# Mutating a minibinder against an SRPBCC family protein

The target is an SRPBCC family protein from a Bacteroidales bacterium.

Target sequence: MAKVESKEVEINSSAEKIFNFLSDFTNFSLLIPDKVENWKATKEKCSFKVTGLTDFGMEISNKTPFTSIVIVNDKDISSPFPFTFNWEFDSINDSKTKVRSFFNLDINPMMSMMVKKPLQNFMDVLVDKLKEKMENNY

Starting binder: NELKELIRKIVEELERKGKLSPEEEAMLRRAAEEAIEAIEEIEEAEEEGDEEKKEAAMRRLSRLLFFVAIFVLASNN

Predicted structure:
Amino acid sequence: MAKVESKEVEINSSAEKIFNFLSDFTNFSLLIPDKVENWKATKEKCSFKVTGLTDFGMEISNKTPFTSIVIVNDKDISSPFPFTFNWEFDSINDSKTKVRSFFNLDINPMMSMMVKKPLQNFMDVLVDKLKEKMENNY
Amino acid sequence: NELKELIRKIVEELERKGKLSPEEEAMLRRAAEEAIEAIEEIEEAEEEGDEEKKEAAMRRLSRLLFFVAIFVLASNN
């Protein structure tokens, strides 16, 4: 099991607002990069394709208001590696929250070494986009 | 064949952007080569009627495509 973490960011927004935003995958499209195709989302599920290569599907598995969201593989879209995608929020006060994300991937150590940096870079951009969105109120 | 060409085009595009370290480029190129080999193994297994070989090659291909997709996602940010 490999764990890849984003940097931690402080967002000038409440944990409740950030949690509610991320708990709805229809909002998540605002964070997704250009190479994602066929994006489809409901509140709890999403699916997409990366540049004609492979399909990804995710669903919210668990929510702990207003501290964490756990996202897993959509059971209906086969994945070669089991994974979780996690958001964690640490409320500093009513208007400021520390946010980080992490992936857990069930991959061998050699593949883990290969993907760690690229995936970390992706996740760092993701938390930066979230910060920009929440602080600019959209 | 179409998938093999897509994989080659993706690697060329990622190398052209220049956002990968030489080590990352080498690993991506190796993964792409292995994915192409897995496609060829699937084709061979189909001709031979070897279902076990086909399934193993398909699983290997799926893992390699996932890996390439991660690099694609990382390069757009």

Every structure and change in binding described here is predicted, not measured.

## 1. Position 75

Is tyrosine in place of the binder's Ser75 predicted to harm binding?

Result: No, it likely improves on the starting design. Serine, near the end of helix 3, has no lasting contact with the target. Tyrosine reaches target Pro118 and Asn121 and hydrogen bonds to the latter, which plausibly explains the gain. This mutant becomes the parent, the design on which further mutations build.

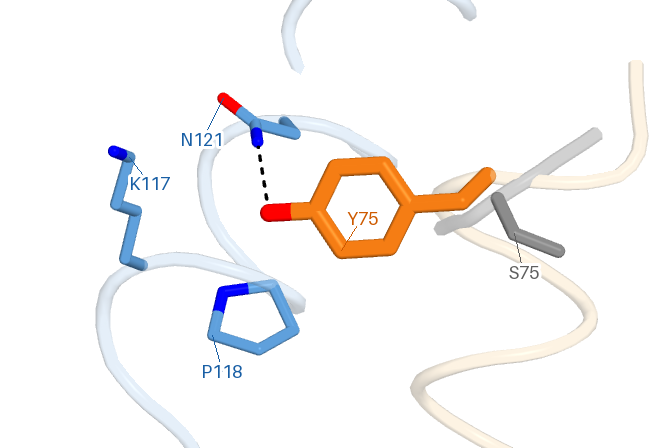
Tyrosine (orange) in place of Ser75 (gray), with target Lys117, Pro118 and Asn121 (blue). Each close-up shows one of several predicted models, with close polar atoms joined by dashes; only those that persist from model to model count as bonds in the text.

## 2. Position 74

Is glycine in place of Ala74 expected to make a stronger or weaker binder than the parent?

Result: Stronger, by prediction, and the glycine is kept. Alanine in helix 3 rests on target Pro118, whereas glycine only grazes that area. Binder Leu6 and Val72 gain contacts with target Leu53 and Thr51, respectively, though Tyr75 loses its hydrogen bond. Removing the methyl group may let the helix settle better.

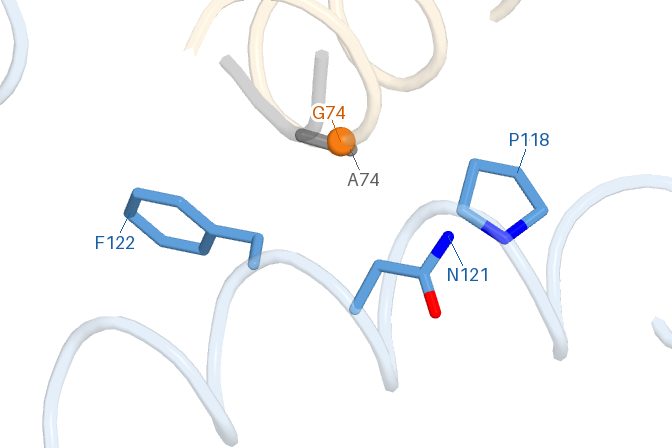
Glycine in place of Ala74, with target Pro118, Asn121 and Phe122.

## 3. Position 27

Could asparagine in place of Met27 boost predicted affinity?

Result: No, binding is expected to stay level, and the parent is retained. Both side chains reach from helix 2 to target Met114, suggesting that this contact does not need a long nonpolar residue. Elsewhere, binder Leu6 loses touch with target Leu53.

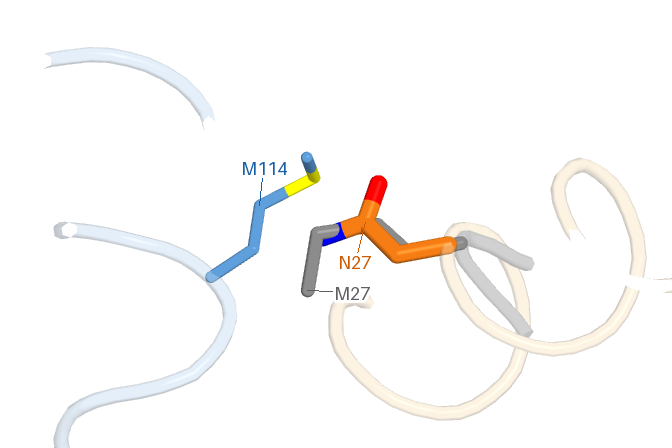
Asparagine in place of Met27, with target Met114.

## 4. Position 69

Is serine in place of Ala69 expected to harm binding?

Result: No, it is likely neutral, so alanine stays. Serine preserves this helix 3 position's packing against target Val50 and Phe56. It also hydrogen bonds to target Thr54, as does the backbone of binder Leu65. The new bonds may only repay the cost of taking polar groups out of water.

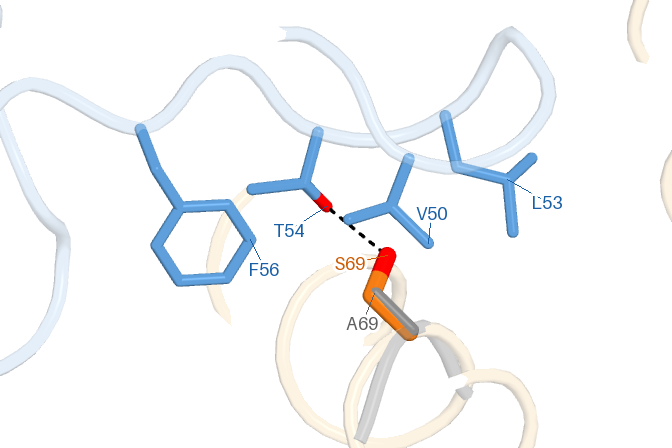
Serine in place of Ala69, with target Val50, Thr54 and Phe56.

## 5. Positions 6 and 66

Is the mutant with glutamine in place of Leu6 and histidine in place of Phe66 modelled as a stronger or weaker binder?

Result: Neither, it is predicted to be about on par with the parent and is set aside. In helix 1, glutamine trades contact with target Leu53 for a hydrogen bond to the backbone of target Thr51. In helix 3, histidine keeps target Phe56, Pro80 and Phe81, exchanges Leu105 for Thr54, and bonds to the Asp55 backbone. Polar gains may offset nonpolar losses.

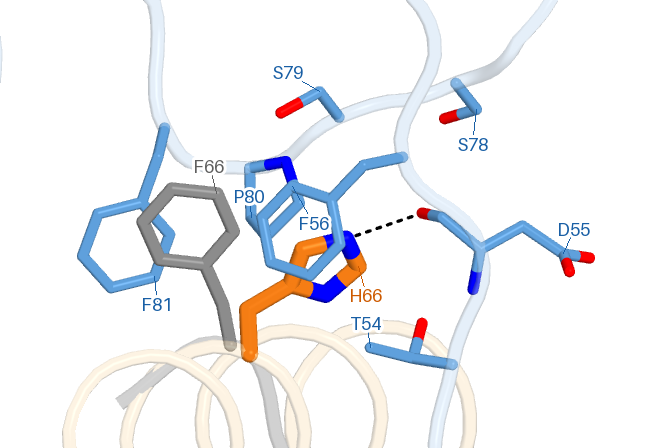
Histidine in place of Phe66, with target Thr54, Asp55, Phe56, Pro80 and Phe81.

## 6. Position 6

Could histidine in place of Leu6 boost computed affinity?

Result: No, predicted binding stays level, and leucine remains. Histidine gives up packing against target Gly52 and Leu53 and hydrogen bonds to the neighbouring Thr51 backbone. At this target loop, the exchange appears roughly even.

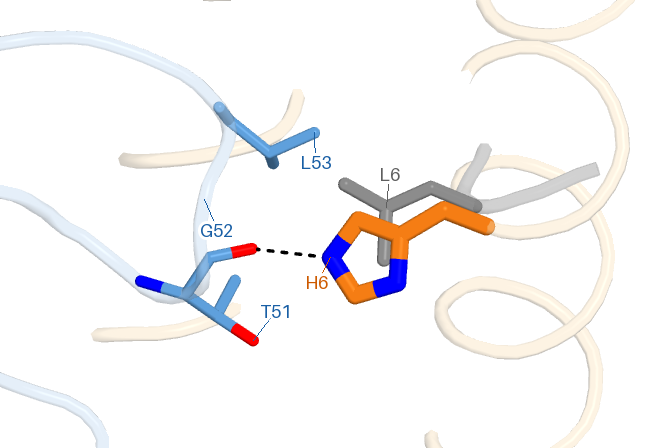
Histidine in place of Leu6, with target Thr51, Gly52 and Leu53.

## 7. Position 66

Is glycine in place of Phe66 predicted to harm binding?

Result: No, it is likely beneficial, and this mutant becomes the parent. The ring lies against target Phe56, Pro80, Phe81 and Leu105, while glycine hardly meets the target. Binder Arg63 also loses packing there. However, binder Glu24, Met27 and Leu64 gain contacts with target Met114, Met110 and Met111, respectively. Removing bulk may let the binder lean toward these methionines.

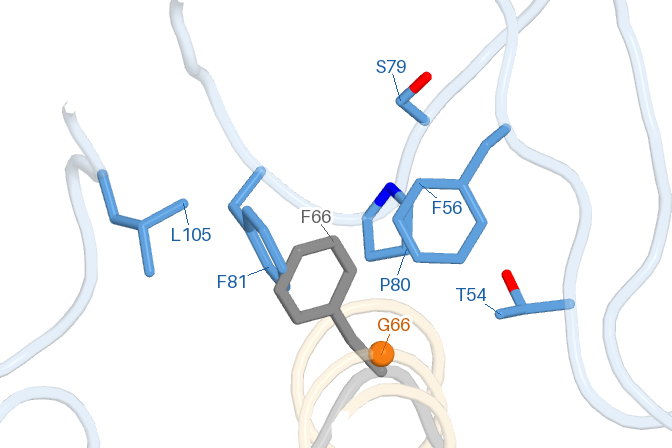
Glycine in place of Phe66, with target Phe56, Pro80, Phe81 and Leu105.

## 8. Positions 73 and 75

Are phenylalanine in place of Leu73 and threonine in place of Tyr75 expected to make a stronger or weaker binder?

Result: Far weaker, by prediction, so both are dropped. Phenylalanine keeps leucine's contacts with target Val50 and Phe122 and adds Pro33, Val36 and Phe48. Threonine loses target Pro118, and binder Leu64 and Val72 also lose contacts. Crowding at 73, loss of the ring at 75, or both could be responsible.

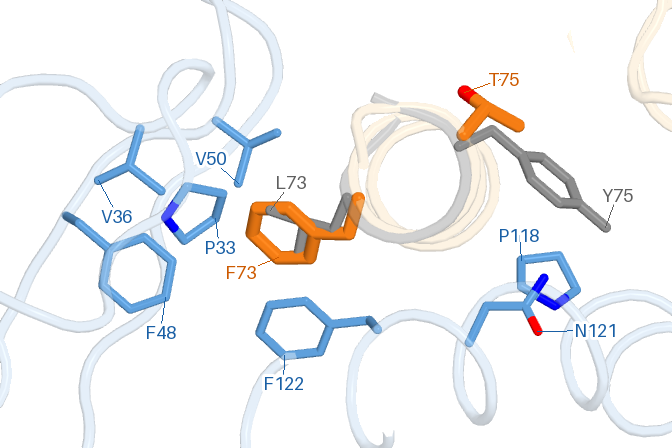
Phenylalanine in place of Leu73 and threonine in place of Tyr75, with target Phe48, Val50, Pro118 and Phe122.

## 9. Position 63

Could leucine in place of Arg63 boost predicted affinity?

Result: No, modelled binding stays level, and the parent stands. Arginine in helix 3 only brushes target Pro80, while leucine nestles against target Phe81, Ile107 and Met111. That suits a nonpolar patch, but binder Leu64 loses Met111, perhaps cancelling the benefit.

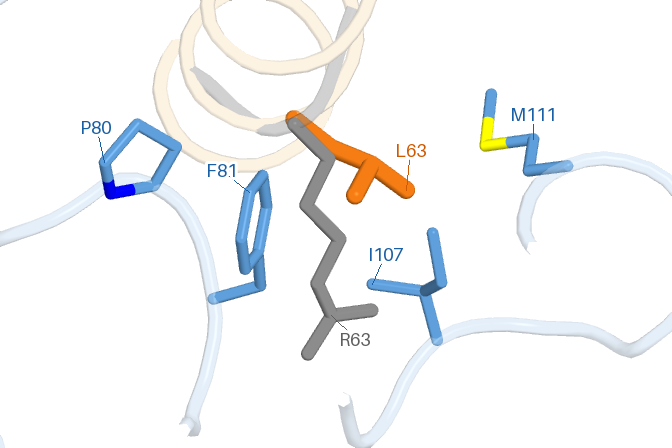
Leucine in place of Arg63, with target Pro80, Phe81, Ile107 and Met111.

## 10. Position 69

Now that the parent carries Gly66, is serine in place of Ala69 expected to harm binding?

Result: No, it is again likely neutral and is not kept. Serine touches target Val50 and Phe56 as alanine does, this time without a hydrogen bond. Binder Leu65 gains target Thr54, while Leu64 loses target Met111. Either small side chain seems to fit.

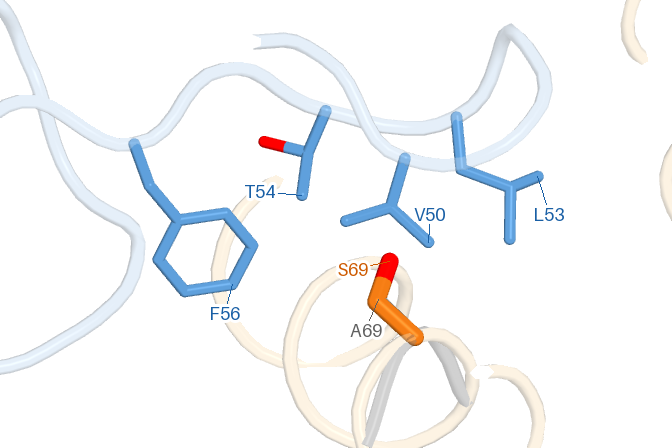
Serine in place of Ala69, with target Val50, Leu53, Thr54 and Phe56.

## 11. Position 67

Is tyrosine in place of Phe67 expected to make a stronger or weaker binder?

Result: Neither, predicted binding about matches the parent, which is retained. This helix 3 ring still meets target Met111 and Val115, but exchanges Met114 for Phe81 and Ile107. Binder Leu64 loses target Met111. The patch appears to accept either aromatic ring.

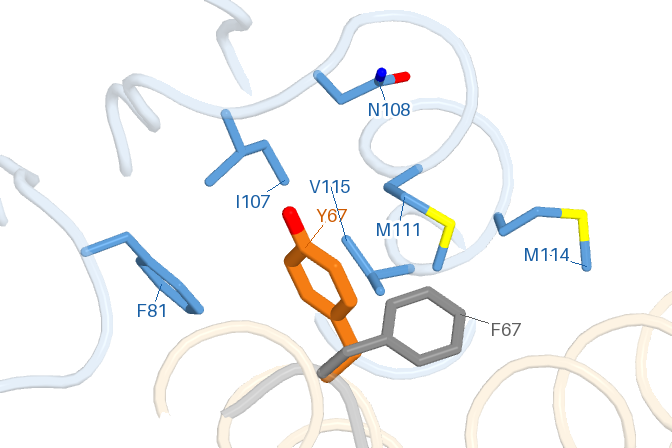
Tyrosine in place of Phe67, with target Phe81, Ile107, Met111, Met114 and Val115.

## 12. Position 67

Could arginine in place of Phe67 boost computed affinity?

Result: No, it is predicted to reduce binding, so phenylalanine stays. Arginine touches the same target residues, Met111, Met114 and Val115, but burying a charge among them is probably costly. Binder Glu24, Met27 and Leu64 also lose contacts with the target's methionines.

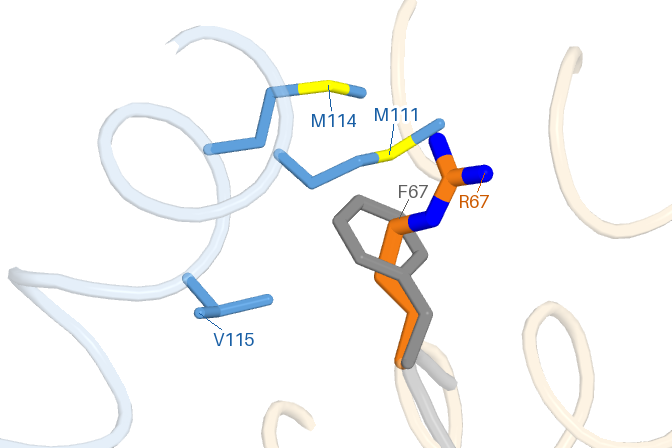
Arginine in place of Phe67, with target Met111, Met114 and Val115.

## 13. Positions 27 and 31

Are aspartate in place of Met27 and phenylalanine in place of Ala31 predicted to harm binding?

Result: No, the pair is likely beneficial, and both helix 2 mutations are kept. Aspartate retains target Met114 but loses Met110. Phenylalanine covers target Met111, Met114 and Val115, where alanine has no stable contact. Binder Phe67 shifts from target Met114 to Phe81 and Ile107, and binder Tyr75 regains its hydrogen bond, while Glu24 and Leu64 lose contacts. Better nonpolar coverage may explain the gain, though neither mutation is tested alone.

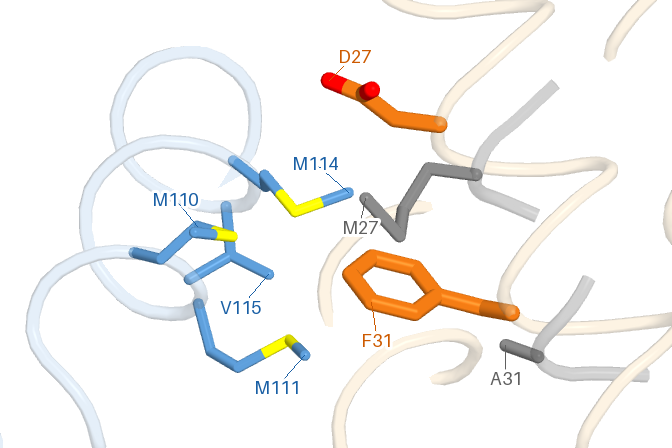
Aspartate in place of Met27 and phenylalanine in place of Ala31, with target Met110, Met111, Met114 and Val115.

## 14. Positions 67 and 73

Is the mutant with methionine in place of Phe67 and alanine in place of Leu73 predicted to be a stronger or weaker binder?

Result: Neither, it is modelled as about equal, and the parent stands. Flexible, nonpolar methionine preserves the ring's contacts with target Phe81, Ile107, Met111 and Val115. Alanine keeps target Phe122 but loses Val50, while binder Phe71 gains target Val115. Enough nonpolar packing apparently survives.

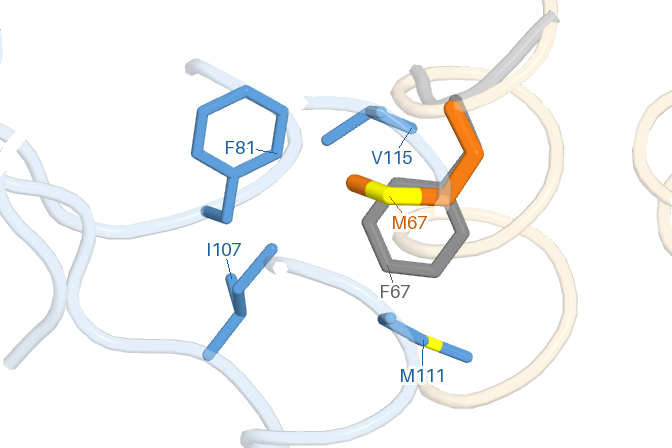
Methionine in place of Phe67, with target Phe81, Ile107, Met111 and Val115.

## 15. Positions 66 and 71

Could tyrosine in place of Gly66 and tryptophan in place of Phe71 boost modelled affinity?

Result: No, they are predicted to reduce binding sharply and are discarded. Tyrosine presses on target Thr54, Phe56, Ser79, Pro80 and Phe81, a surface that glycine only skims. Tryptophan, like phenylalanine, rests on target Pro118. Binder Ile70 loses target Phe81 and Val115, suggesting that added bulk at one or both positions displaces helix 3.

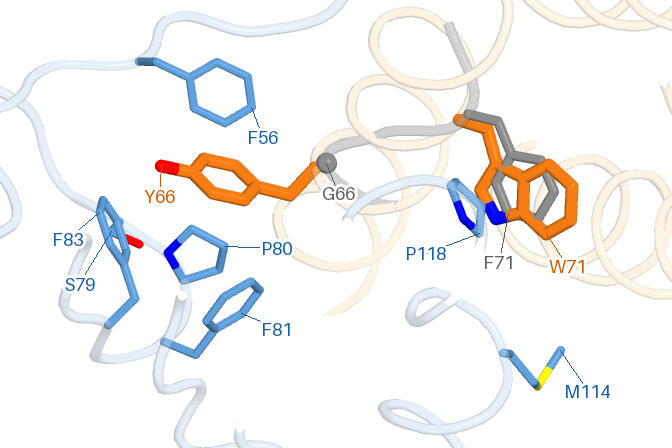
Tyrosine in place of Gly66 and tryptophan in place of Phe71, with target Phe56, Pro80, Phe81 and Pro118.

## 16. Positions 4 and 76

Are isoleucine in place of Lys4 and glycine in place of Asn76 expected to harm binding?

Result: No, together they are likely beneficial, and both are kept. Position 4, in helix 1, has no lasting target contact with either side chain. In the binder's tail, asparagine lies against target Lys35, which glycine scarcely reaches, and binder Asn77 loses target Val125. These contacts do not explain the gain.

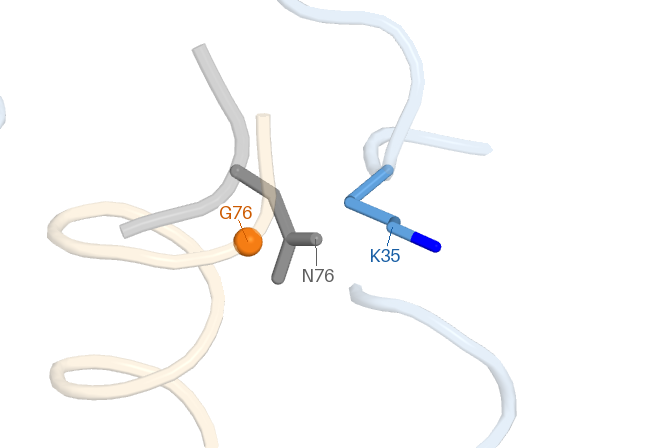
Glycine in place of Asn76, with target Lys35.

## What does this target want from a binder?

Mutant 16 is the best design overall, predicted to bind far better than the start. It carries Ile4, Asp27, Phe31, Gly66, Gly74, Tyr75 and Gly76.

Final binder: NELIELIRKIVEELERKGKLSPEEEADLRRFAEEAIEAIEEIEEAEEEGDEEKKEAAMRRLSRLLGFVAIFVLGYGN

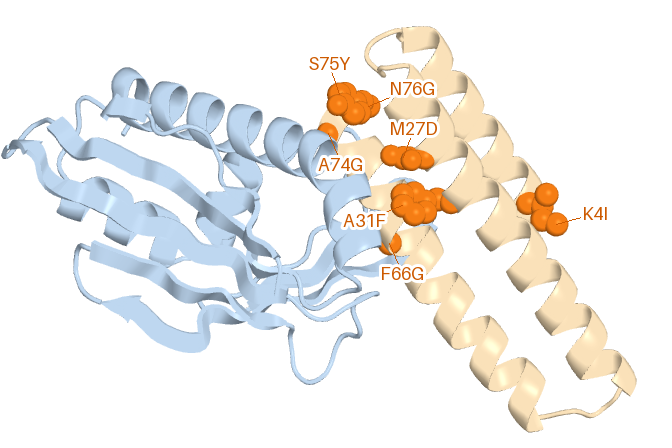
The final complex, with the target pale blue, the binder pale orange and side chains that differ from the start as orange spheres.

The predictions favor a largely nonpolar face centred on helix 3. Binder Leu65, Val68, Ala69, Val72 and Leu73, helped by Leu6 and Ile10, cover the target's stretch from Val50 to Phe56. Binder Phe31, Phe67, Ile70 and Phe71 cover the target's helical surface from Met111 to Leu119, along with Phe81 and Ile107. Binder Tyr75 extends the interface to target Pro118 and Asn121.

They favor glycine at binder positions 66 and 74, tyrosine at 75 and a large, uncharged side chain at 67, with alanine or serine fitting at 69. Phe31 with Asp27, and Ile4 with Gly76, are supported only as pairs.

They disfavor arginine at 67, large rings added at 66 and 71 together, and phenylalanine at 73 combined with threonine at 75. Extra hydrogen bonds to the target between Thr51 and Asp55 bring no predicted gain. How the whole binder sits appears to matter more than how much any single side chain touches.